The target was large ribosomal subunit protein uL14c.

Target sequence: MIQAQTILQVADNTGAKEIMCIRVLRGSSKKGARVGDIIVAVVKKTKKQTSVKKSEIVRAVIVRTRTTIHRANGMHLKFNENAAVLVTKELHPKGTRLFGPIPYECSEAGLNSIISLAPYII

Starting nanobody, numbered sequentially along the chain: EVQLVESGGGLVQPGGSLTLSCAASGFISDIEVMAWYRQAPGKKRELVAFITDDGRIYYMDSVKGRFTISRDNAKNSVYLQMNSLRAEDTAVYYCAANHRTREGDSWGQGTLVTVSS

The two are predicted to dock like this:
């Protein structure tokens, strides 16, 4: 589960490398956030000089978690990382490319602009 | 449109204290996070502390235990109580607001804090 102060890798080409979760805006309020949830975060590391800067407060969608996703068909899915994609306040990707697999749960969360940029959906 | 006005900066000796204030006006219901940043000469601006609209608080490591952020909703103001000040705390301190509905933060003009003997 993603909670306040959890560090996530950034899975897009915005130039941000790591973000830290401040709060969950949309998702479970019990133990934290899951894939498809929206968070407010602060940028902790960047790759290069781009429009997204270290210490900037950003909005992000969680696209991978180390926490297991339980699917209705009995499948269990988890990743070796916590990863997020930066989005605008209107939930459009800030980047033009996404990296790595995007779980189908993002589609169920209504994040079609994220899904349309996914290199593949699992 | 949110307007932010900082106050409370000044000259203080090491070990001393200051309270910074940030008064918000305008479309303040659109403020999701209020933050204090600082920028020392020749350095990048860094996040010092923030408080969210639901009361979550963060401090950078170097100021934990020395600085306290608080909010007075009746005055639409956020405060940074700075204790045990050190020379490395010398900087221009900026108040910033991150919005719910629009891109870009709102920024104050900054208030200078100088810690010097």
């Amino acid at each position: 589960m993603i909670q306040a102060q959890t560090i996530l890798q950034v899975a897009d080409n915005t130039g941000a490398k790591e973000i830290m979760c401040i709060r969950v805006l949309r998702g479970s309020s019990k133990k934290g956030a899951r894939v498809g949830d929206i968070i407010v975060a602060v940028v902790k590391k960047t790759k290069k000089q781009t429009s997204v800067k270290k210490s900037e407060i950003v909005r992000a969608v969680i696209v991978r978690t180390r926490t297991t996703i339980h699917r209705a068909n009995g499948m269990h899915l988890k990743f070796n990382e916590n990863a997020a994609v930066l989005v605008t306040k209107e939930l459009h990707p800030k980047g033009t490319r996404l990296f790595g697999p995007i779980p189908y749960e993002c589609s169920e969360a209504g994040l079609n602009s994220i899904i349309s940029l996914a290199p593949y959906i699992i | 449109e949110v307007q932010l006005v900082e106050s409370g900066g000044g000259l203080v000796q090491p070990g001393g204290s200051l309270t910074l204030s940030c008064a918000a006006s305008g479309f303040i219901s659109d403020i999701e996070v209020m933050a204090w940043y600082r920028q020392a000469p020749g350095k990048k601006r860094e996040l010092v502390a923030f408080i969210t609209d639901d009361g979550r608080i963060y401090y950078m490591d170097s100021v934990k235990g020395r600085f306290t952020i608080s909010r007075d909703n009746a005055k639409n103001s956020v405060y940074l109580q700075m204790n045990s000040l050190r020379a490395e705390d010398t900087a221009v301190y900026y108040c910033a607001a991150n919005h719910r509905t629009r891109e870009g933060d709102s920024w104050g003009q900054g208030t200078l804090v100088t810690v010097s003997s």

All structures and changes in binding described here were computed, not measured.

The first design, Asn98Phe + Asp105Leu, probably hurt predicted binding, so the starting nanobody remained the baseline. In the binder's CDR3 loop, Asn98 had touched target Ile57 and hydrogen-bonded to target Lys89. Phe98 traded that bond for packing against target Val40, Ile57 and Arg59, and Leu105 also reached Ile57. However, binder Glu32 switched its salt bridge from target Arg59 to Arg23, and binder Val33 and His99 lost contacts, which may have outweighed the new packing.

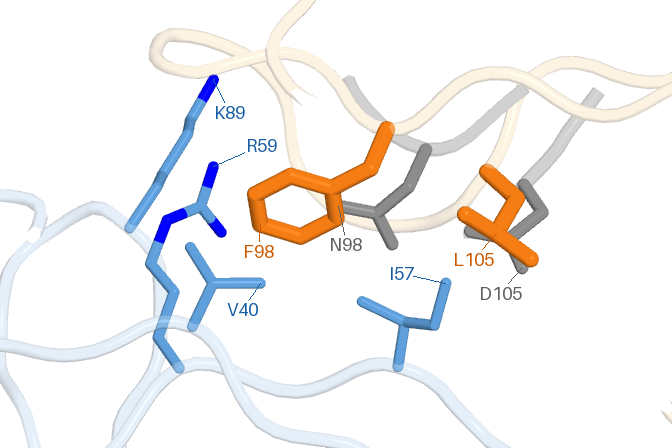
Asn98Phe + Asp105Leu, with old side chains in gray, new ones in orange, and target Val40, Ile57, Arg59 and Lys89 in blue. Dashes in these pictures mark polar contacts in a single prediction; some don't hold up in repeat predictions, and the text doesn't count them.

Asn98Phe + Arg100Leu was predicted to be a large setback. Binder Asn98 and the backbone of Arg100 had tied CDR3 to target Lys89 and Arg59, respectively. The altered nanobody could not be placed reliably on the target, so there were no new contacts to explain the loss.

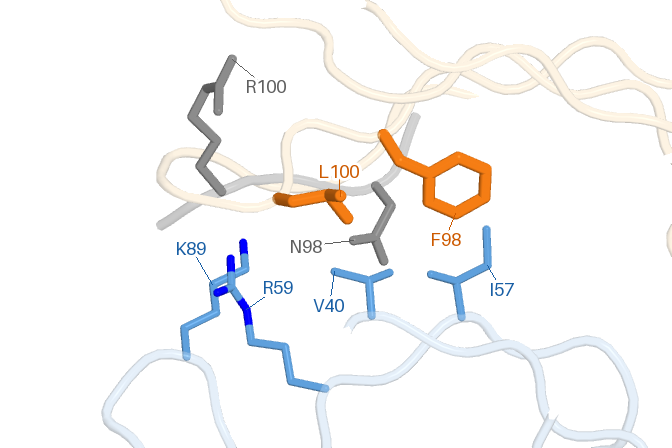
Asn98Phe + Arg100Leu, shown with target Val40, Ile57, Arg59 and Lys89.

In the presence of His99Leu + Arg100Leu + Thr101Tyr + Arg102Lys, modelled binding appeared greatly diminished. Binder His99 and Arg100 had made backbone hydrogen bonds to target Lys89 and Arg59, while the next two residues only grazed Lys89. Again no trustworthy complex emerged, and no single substitution could be blamed.

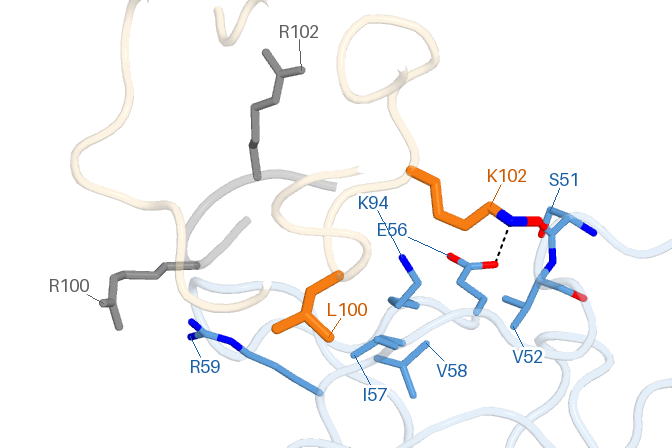
Arg100Leu + Arg102Lys, with the old binder laid onto the new pose and target Glu56, Ile57, Arg59 and Lys94 drawn.

Arg56Asn + Asn98Phe seemed to hurt predicted binding. Binder position 56, in CDR2, only brushed the target with either side chain, while Phe98 settled against target Val40, Ile57 and Lys89. In CDR1, binder Glu32 and Val33 lost their packing on target Leu25 and Ile57. As in the first design, the ring's arrival came with a cost in that loop.

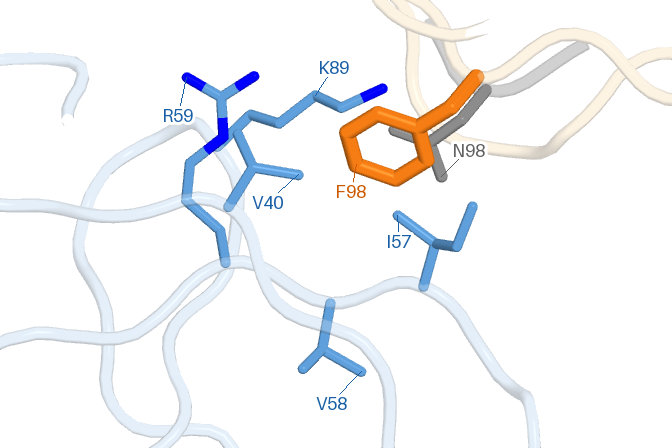
Asn98Phe among target Val40, Ile57, Val58, Arg59 and Lys89.

Glu32Leu + Met34Thr + Arg56Asn + Arg102Lys was computed to be a slight improvement, and all four substitutions entered the baseline. Leu32 gave up the salt bridge to target Arg59 but kept packing on target Leu25, a natural partner for a hydrophobic side chain. Asn56 now hydrogen-bonded to the backbone of target Ile22, and binder Val33 and Thr52 packed on that same residue. Lys102 made a backbone hydrogen bond to target Lys89, while position 34 stayed out of the interface. The closer fit around Ile22 may have helped, but credit belonged to the set.

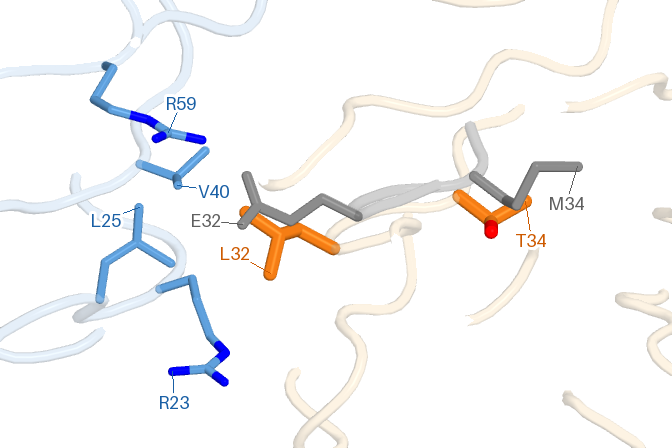
Glu32Leu + Met34Thr, shown with target Arg23, Leu25, Val40 and Arg59.

With Asn98Phe + His99Leu + Thr101Tyr, predicted binding appeared essentially unaffected, and the baseline stood. Where Asn98 had touched only target Ile57, Phe98 also covered Val40, Val58 and Arg59. Leu99 kept a backbone hydrogen bond to target Arg59, and Tyr101 added one to target Lys89, while binder Thr52 slipped off target Ile22. The contacts did not explain why these additions brought no net benefit.

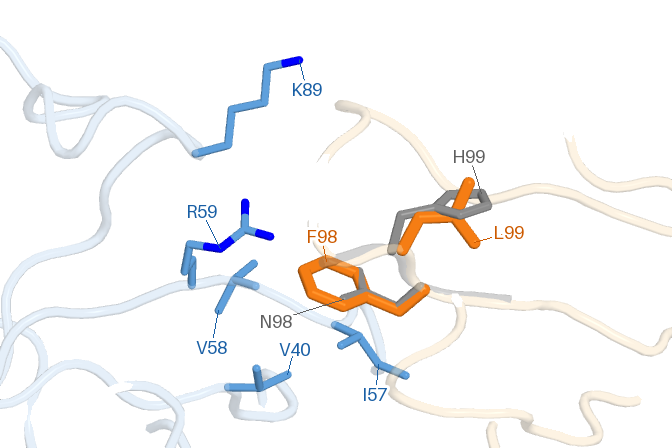
Asn98Phe + His99Leu beside target Val40, Ile57, Val58, Arg59 and Lys89.

Asn98Phe + Arg100Leu, now made on the Leu32 baseline, seemed to weaken modelled binding. Phe98 lay against target Val40 and Ile57, and Leu100 kept the backbone bond to target Arg59 while removing a positive charge near target Arg23. Losses elsewhere may have mattered more: binder His99 lost its backbone bond to Arg59, and binder Thr52 and Glu103 left target Ile22 and Thr88.

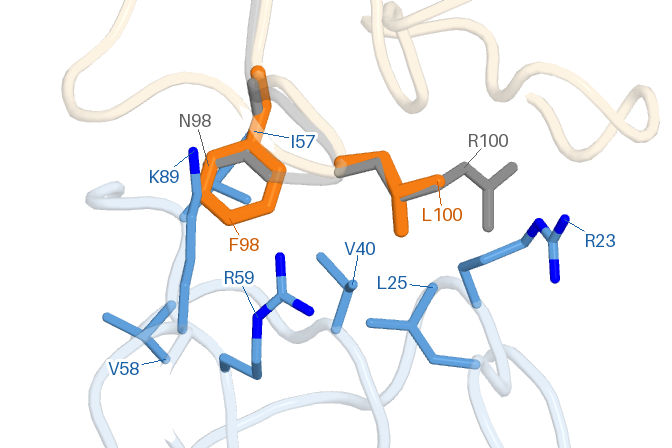
Asn98Phe + Arg100Leu with target Arg23, Val40, Ile57 and Arg59.

Ile28Thr + Leu32Ile + Asn98Phe + Arg100Phe was a wash in the predictions and was not kept. Binder position 28 made no lasting contact, and Ile32 rested on target Leu25 as leucine had. Phe100 also reached Leu25, and Phe98 spread over target Val40 and Ile57 through Arg59, although binder Thr52 again left target Ile22. Extra hydrophobic contact evidently did not guarantee a gain.

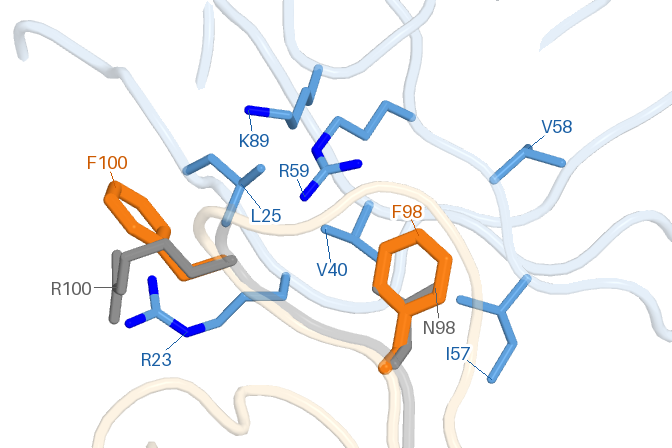
Asn98Phe + Arg100Phe with target Leu25, Val40, Ile57, Val58 and Arg59.

In the presence of Leu32Tyr + Thr52Ser + Asn98Gln + Lys102Tyr, computed binding appeared sharply diminished. The larger Tyr32 reached beyond target Leu25 to Arg23 and Val40, while the smaller Ser52 nearly lost touch with target Ile22 and Arg23. Gln98 and Tyr102 kept their predecessors' contacts. Binder Val33 came off target Ile22 and Ile57, and framework Tyr37 lost its hydrogen bond to the backbone of target Ser55, suggesting that the nanobody sat differently.

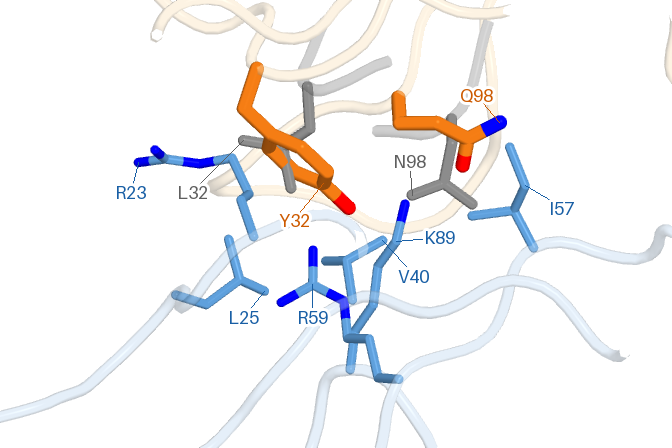
Leu32Tyr + Asn98Gln near target Arg23, Leu25, Val40 and Ile57.

Asn98Phe + Thr101Tyr + Asp105Leu seemed to help predicted binding, and this design became the baseline. Phe98 covered target Val40, Ile57 and Arg59, and Leu105 joined it on Ile57, where aspartate had made no stable contact. Binder Tyr101 and Lys102 gained backbone bonds to target Lys89 and Arg59, and binder Glu103 formed salt bridges with target Arg59 and Lys94. Nonpolar packing bordered by paired charges plausibly explained the gain. Two of these substitutions had probably hurt in the first design, so their value seemed to depend on the surrounding sequence.

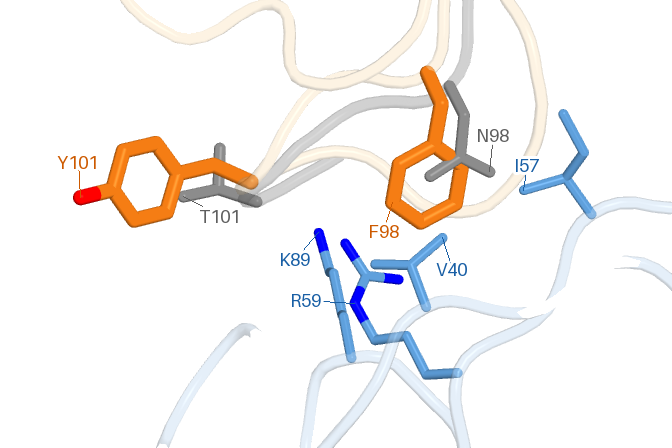
Asn98Phe + Thr101Tyr beside target Val40, Ile57, Arg59 and Lys89.

Ile28Thr + Leu32Glu + Phe98Ser + Lys102Arg was expected to be a major setback. Glu32 recovered its salt bridge with target Arg59, but small, polar Ser98 hardly reached the surface the ring had covered. The backbone bonds of binder residues 99 and 102 moved from target Arg59 to Lys89, and binder Asn56 lost its bond to target Ile22. The restored charge pair apparently could not make up for these changes.

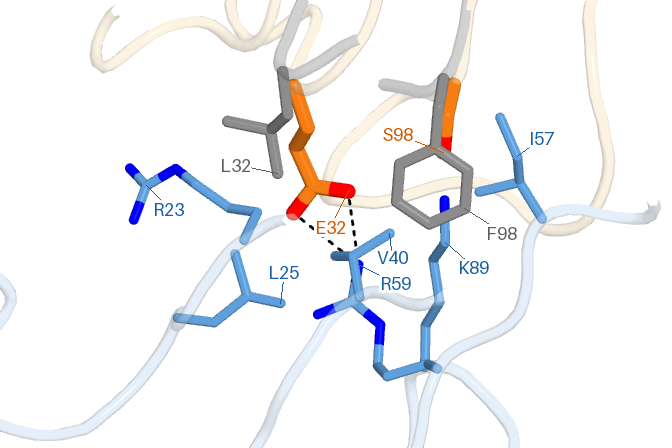
Leu32Glu + Phe98Ser with target Leu25, Val40, Ile57, Arg59 and Lys89.

With Ile28Thr + Arg100Leu, modelled binding appeared about the same, and neither substitution was adopted. Position 28 remained outside the interface. Leu100 preserved the bond to target Arg59, which ran through the binder's backbone and so needed no arginine side chain. Any relief of repulsion near target Arg23 may have been offset by the loss of the bond between binder Asn56 and target Ile22.

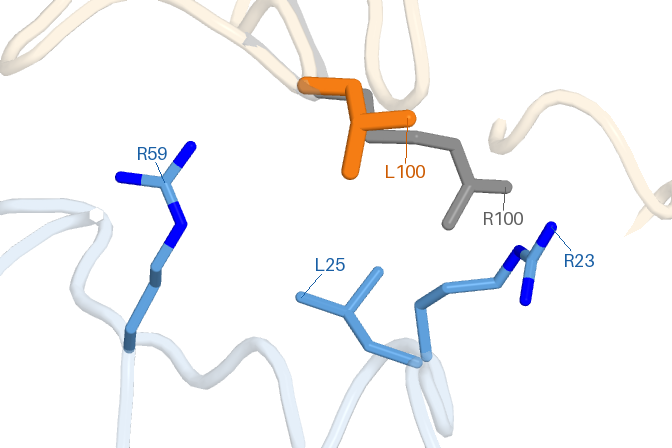
Arg100Leu near target Arg23, Leu25 and Arg59.

Leu32Glu + Asp54Glu + Phe98Ser + Tyr101Thr seemed to hurt predicted binding severely. Glu54 kept the salt bridge to target Arg23, and Glu32 paired with target Arg59. However, Ser98 gave up most of the ring's packing, Thr101 lost the backbone bond to target Lys89, and binder Val33 and Asn56 both lost contacts with target Ile22. Glu32 and Ser98 had now appeared together in two large losses, which implicated the pair without separating their effects.

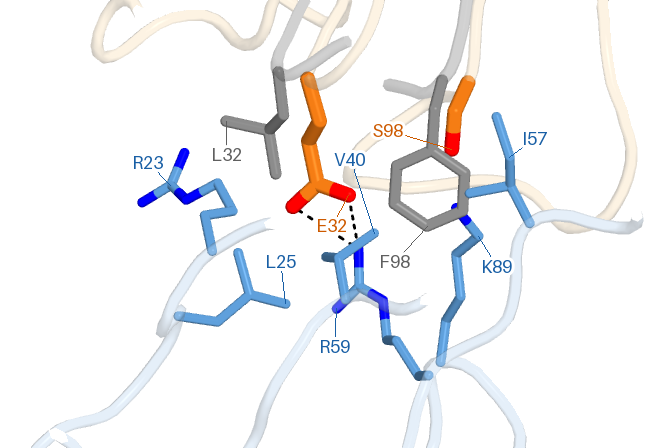
Leu32Glu + Phe98Ser among target Arg23, Leu25, Val40, Ile57 and Arg59.

Tyr58Gly + Arg100Leu was predicted to be a small improvement and was carried into the baseline. Gly58 surrendered the tyrosine's packing on target Met20 and its hydrogen bond to target Lys44. Leu100 again kept its backbone bond while removing the charge near target Arg23, and binder Thr52 returned to target Ile22. Those last two changes may have tipped the balance, but Arg100Leu had brought no gain in earlier combinations, and the contacts did not show why the tyrosine was dispensable.

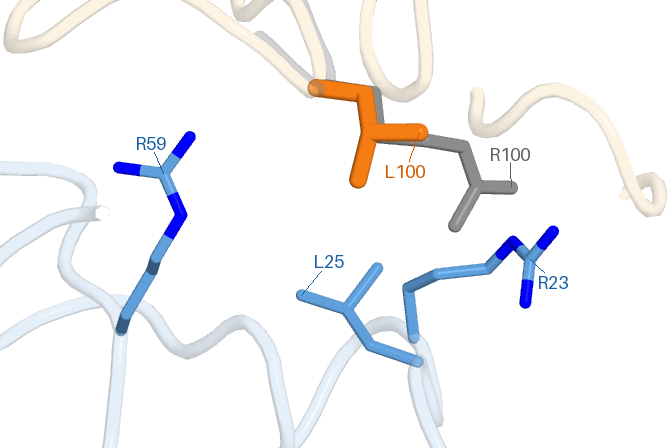
Arg100Leu with target Arg23, Leu25 and Arg59.

In the presence of Leu32Glu + Phe98Asn + Leu100Arg + Lys102Arg, computed binding appeared much diminished. All four substitutions restored starting residues. Asn98 kept target Ile57 and bonded to target Lys89, but no longer covered target Val40 or Arg59. The backbone bonds of binder residues 99 and 102 shifted from Arg59 to Lys89, and binder Glu103 lost both salt bridges. This suggested that CDR3 was better seated along Arg59.

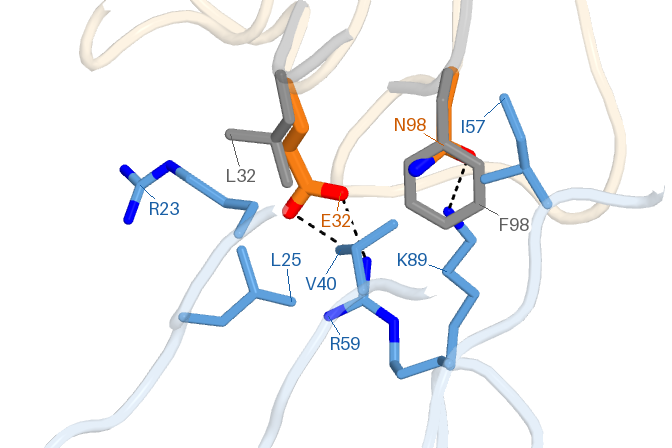
Leu32Glu + Phe98Asn with target Leu25, Val40, Ile57, Arg59 and Lys89.

Val33Trp + Asn56Trp + Leu100Thr + Glu103Trp seemed to do great harm to predicted binding. Binder Val33 and Asn56 had fitted against target Ile22, Leu100 had bonded to target Arg59, and Glu103 had paired with target Arg59 and Lys94. Three tryptophans may have been too bulky for these sites, but without a dependable model of the complex that remained a guess.

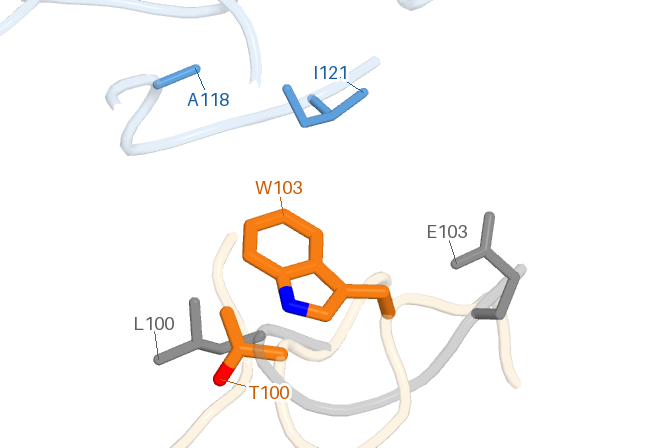
Leu100Thr + Glu103Trp, with the old binder laid onto the new pose and target Ala118 and Ile121 drawn.

Phe98Ile + Leu105Tyr was a predicted setback. Ile98 retained target Ile57 but did not reach target Val40 or Arg59, and Tyr105 exchanged packing on Ile57 for a hydrogen bond to its backbone. Binder Lys102 and Glu103 also lost their links to target Arg59 and Lys94, respectively. Thinner hydrophobic coverage was a plausible cause, though either substitution could have been responsible.

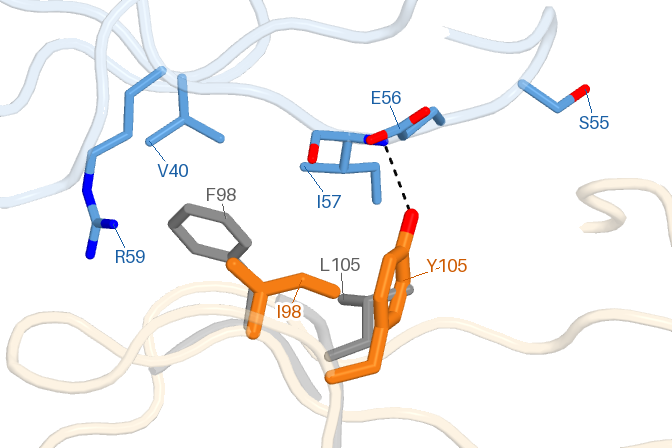
Phe98Ile + Leu105Tyr beside target Val40, Ser55, Glu56, Ile57 and Arg59.

The best design overall carried Glu32Leu + Met34Thr + Arg56Asn + Tyr58Gly + Asn98Phe + Arg100Leu + Thr101Tyr + Arg102Lys + Asp105Leu. It was predicted to bind far better than the starting nanobody, with a confidently modelled interface.

Final sequence: EVQLVESGGGLVQPGGSLTLSCAASGFISDILVTAWYRQAPGKKRELVAFITDDGNIGYMDSVKGRFTISRDNAKNSVYLQMNSLRAEDTAVYYCAAFHLYKEGLSWGQGTLVTVSS

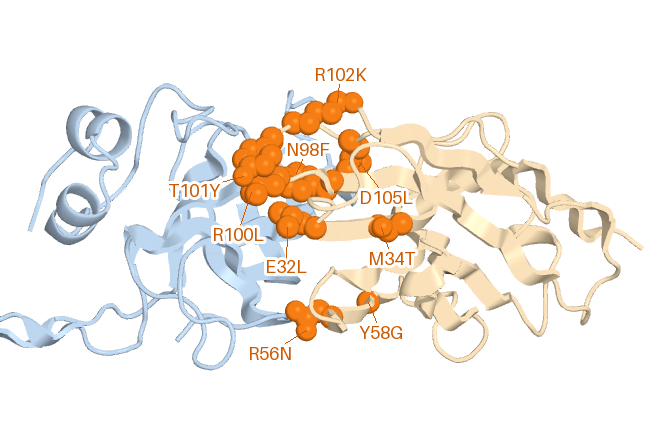
The whole final complex, with the target in pale blue, the binder in pale orange and side chains that differ from the start as orange spheres.

Against this target, the predictions favored hydrophobic side chains over the exposed nonpolar residues of its strands. Binder Phe98 and Leu105 together covered the patch around target Val40 and Ile57, an aliphatic residue at binder position 32 met target Leu25, and binder Val33, Phe50 and Thr52 surrounded target Ile22, with Asn56 bonding to its backbone. Acidic side chains suited the basic residues nearby: binder Asp53 and Asp54 for target Arg23, and binder Glu103 for target Arg59 and Lys94. Binder positions 99, 100 and 102 held Arg59 through backbone bonds, while framework Tyr37 and Leu47 rested on target Ser55 and Val42.

The predictions disfavored designs that combined a return to Glu32 with a small polar residue at 98, thinned the packing at 98 and 105, or brought bulky aromatics to binder positions 32, 33, 56 and 103. All of these preferences came from combined substitutions, and even Phe98 was part of a predicted gain only when it arrived with Tyr101 and Leu105 on a baseline that already carried Leu32.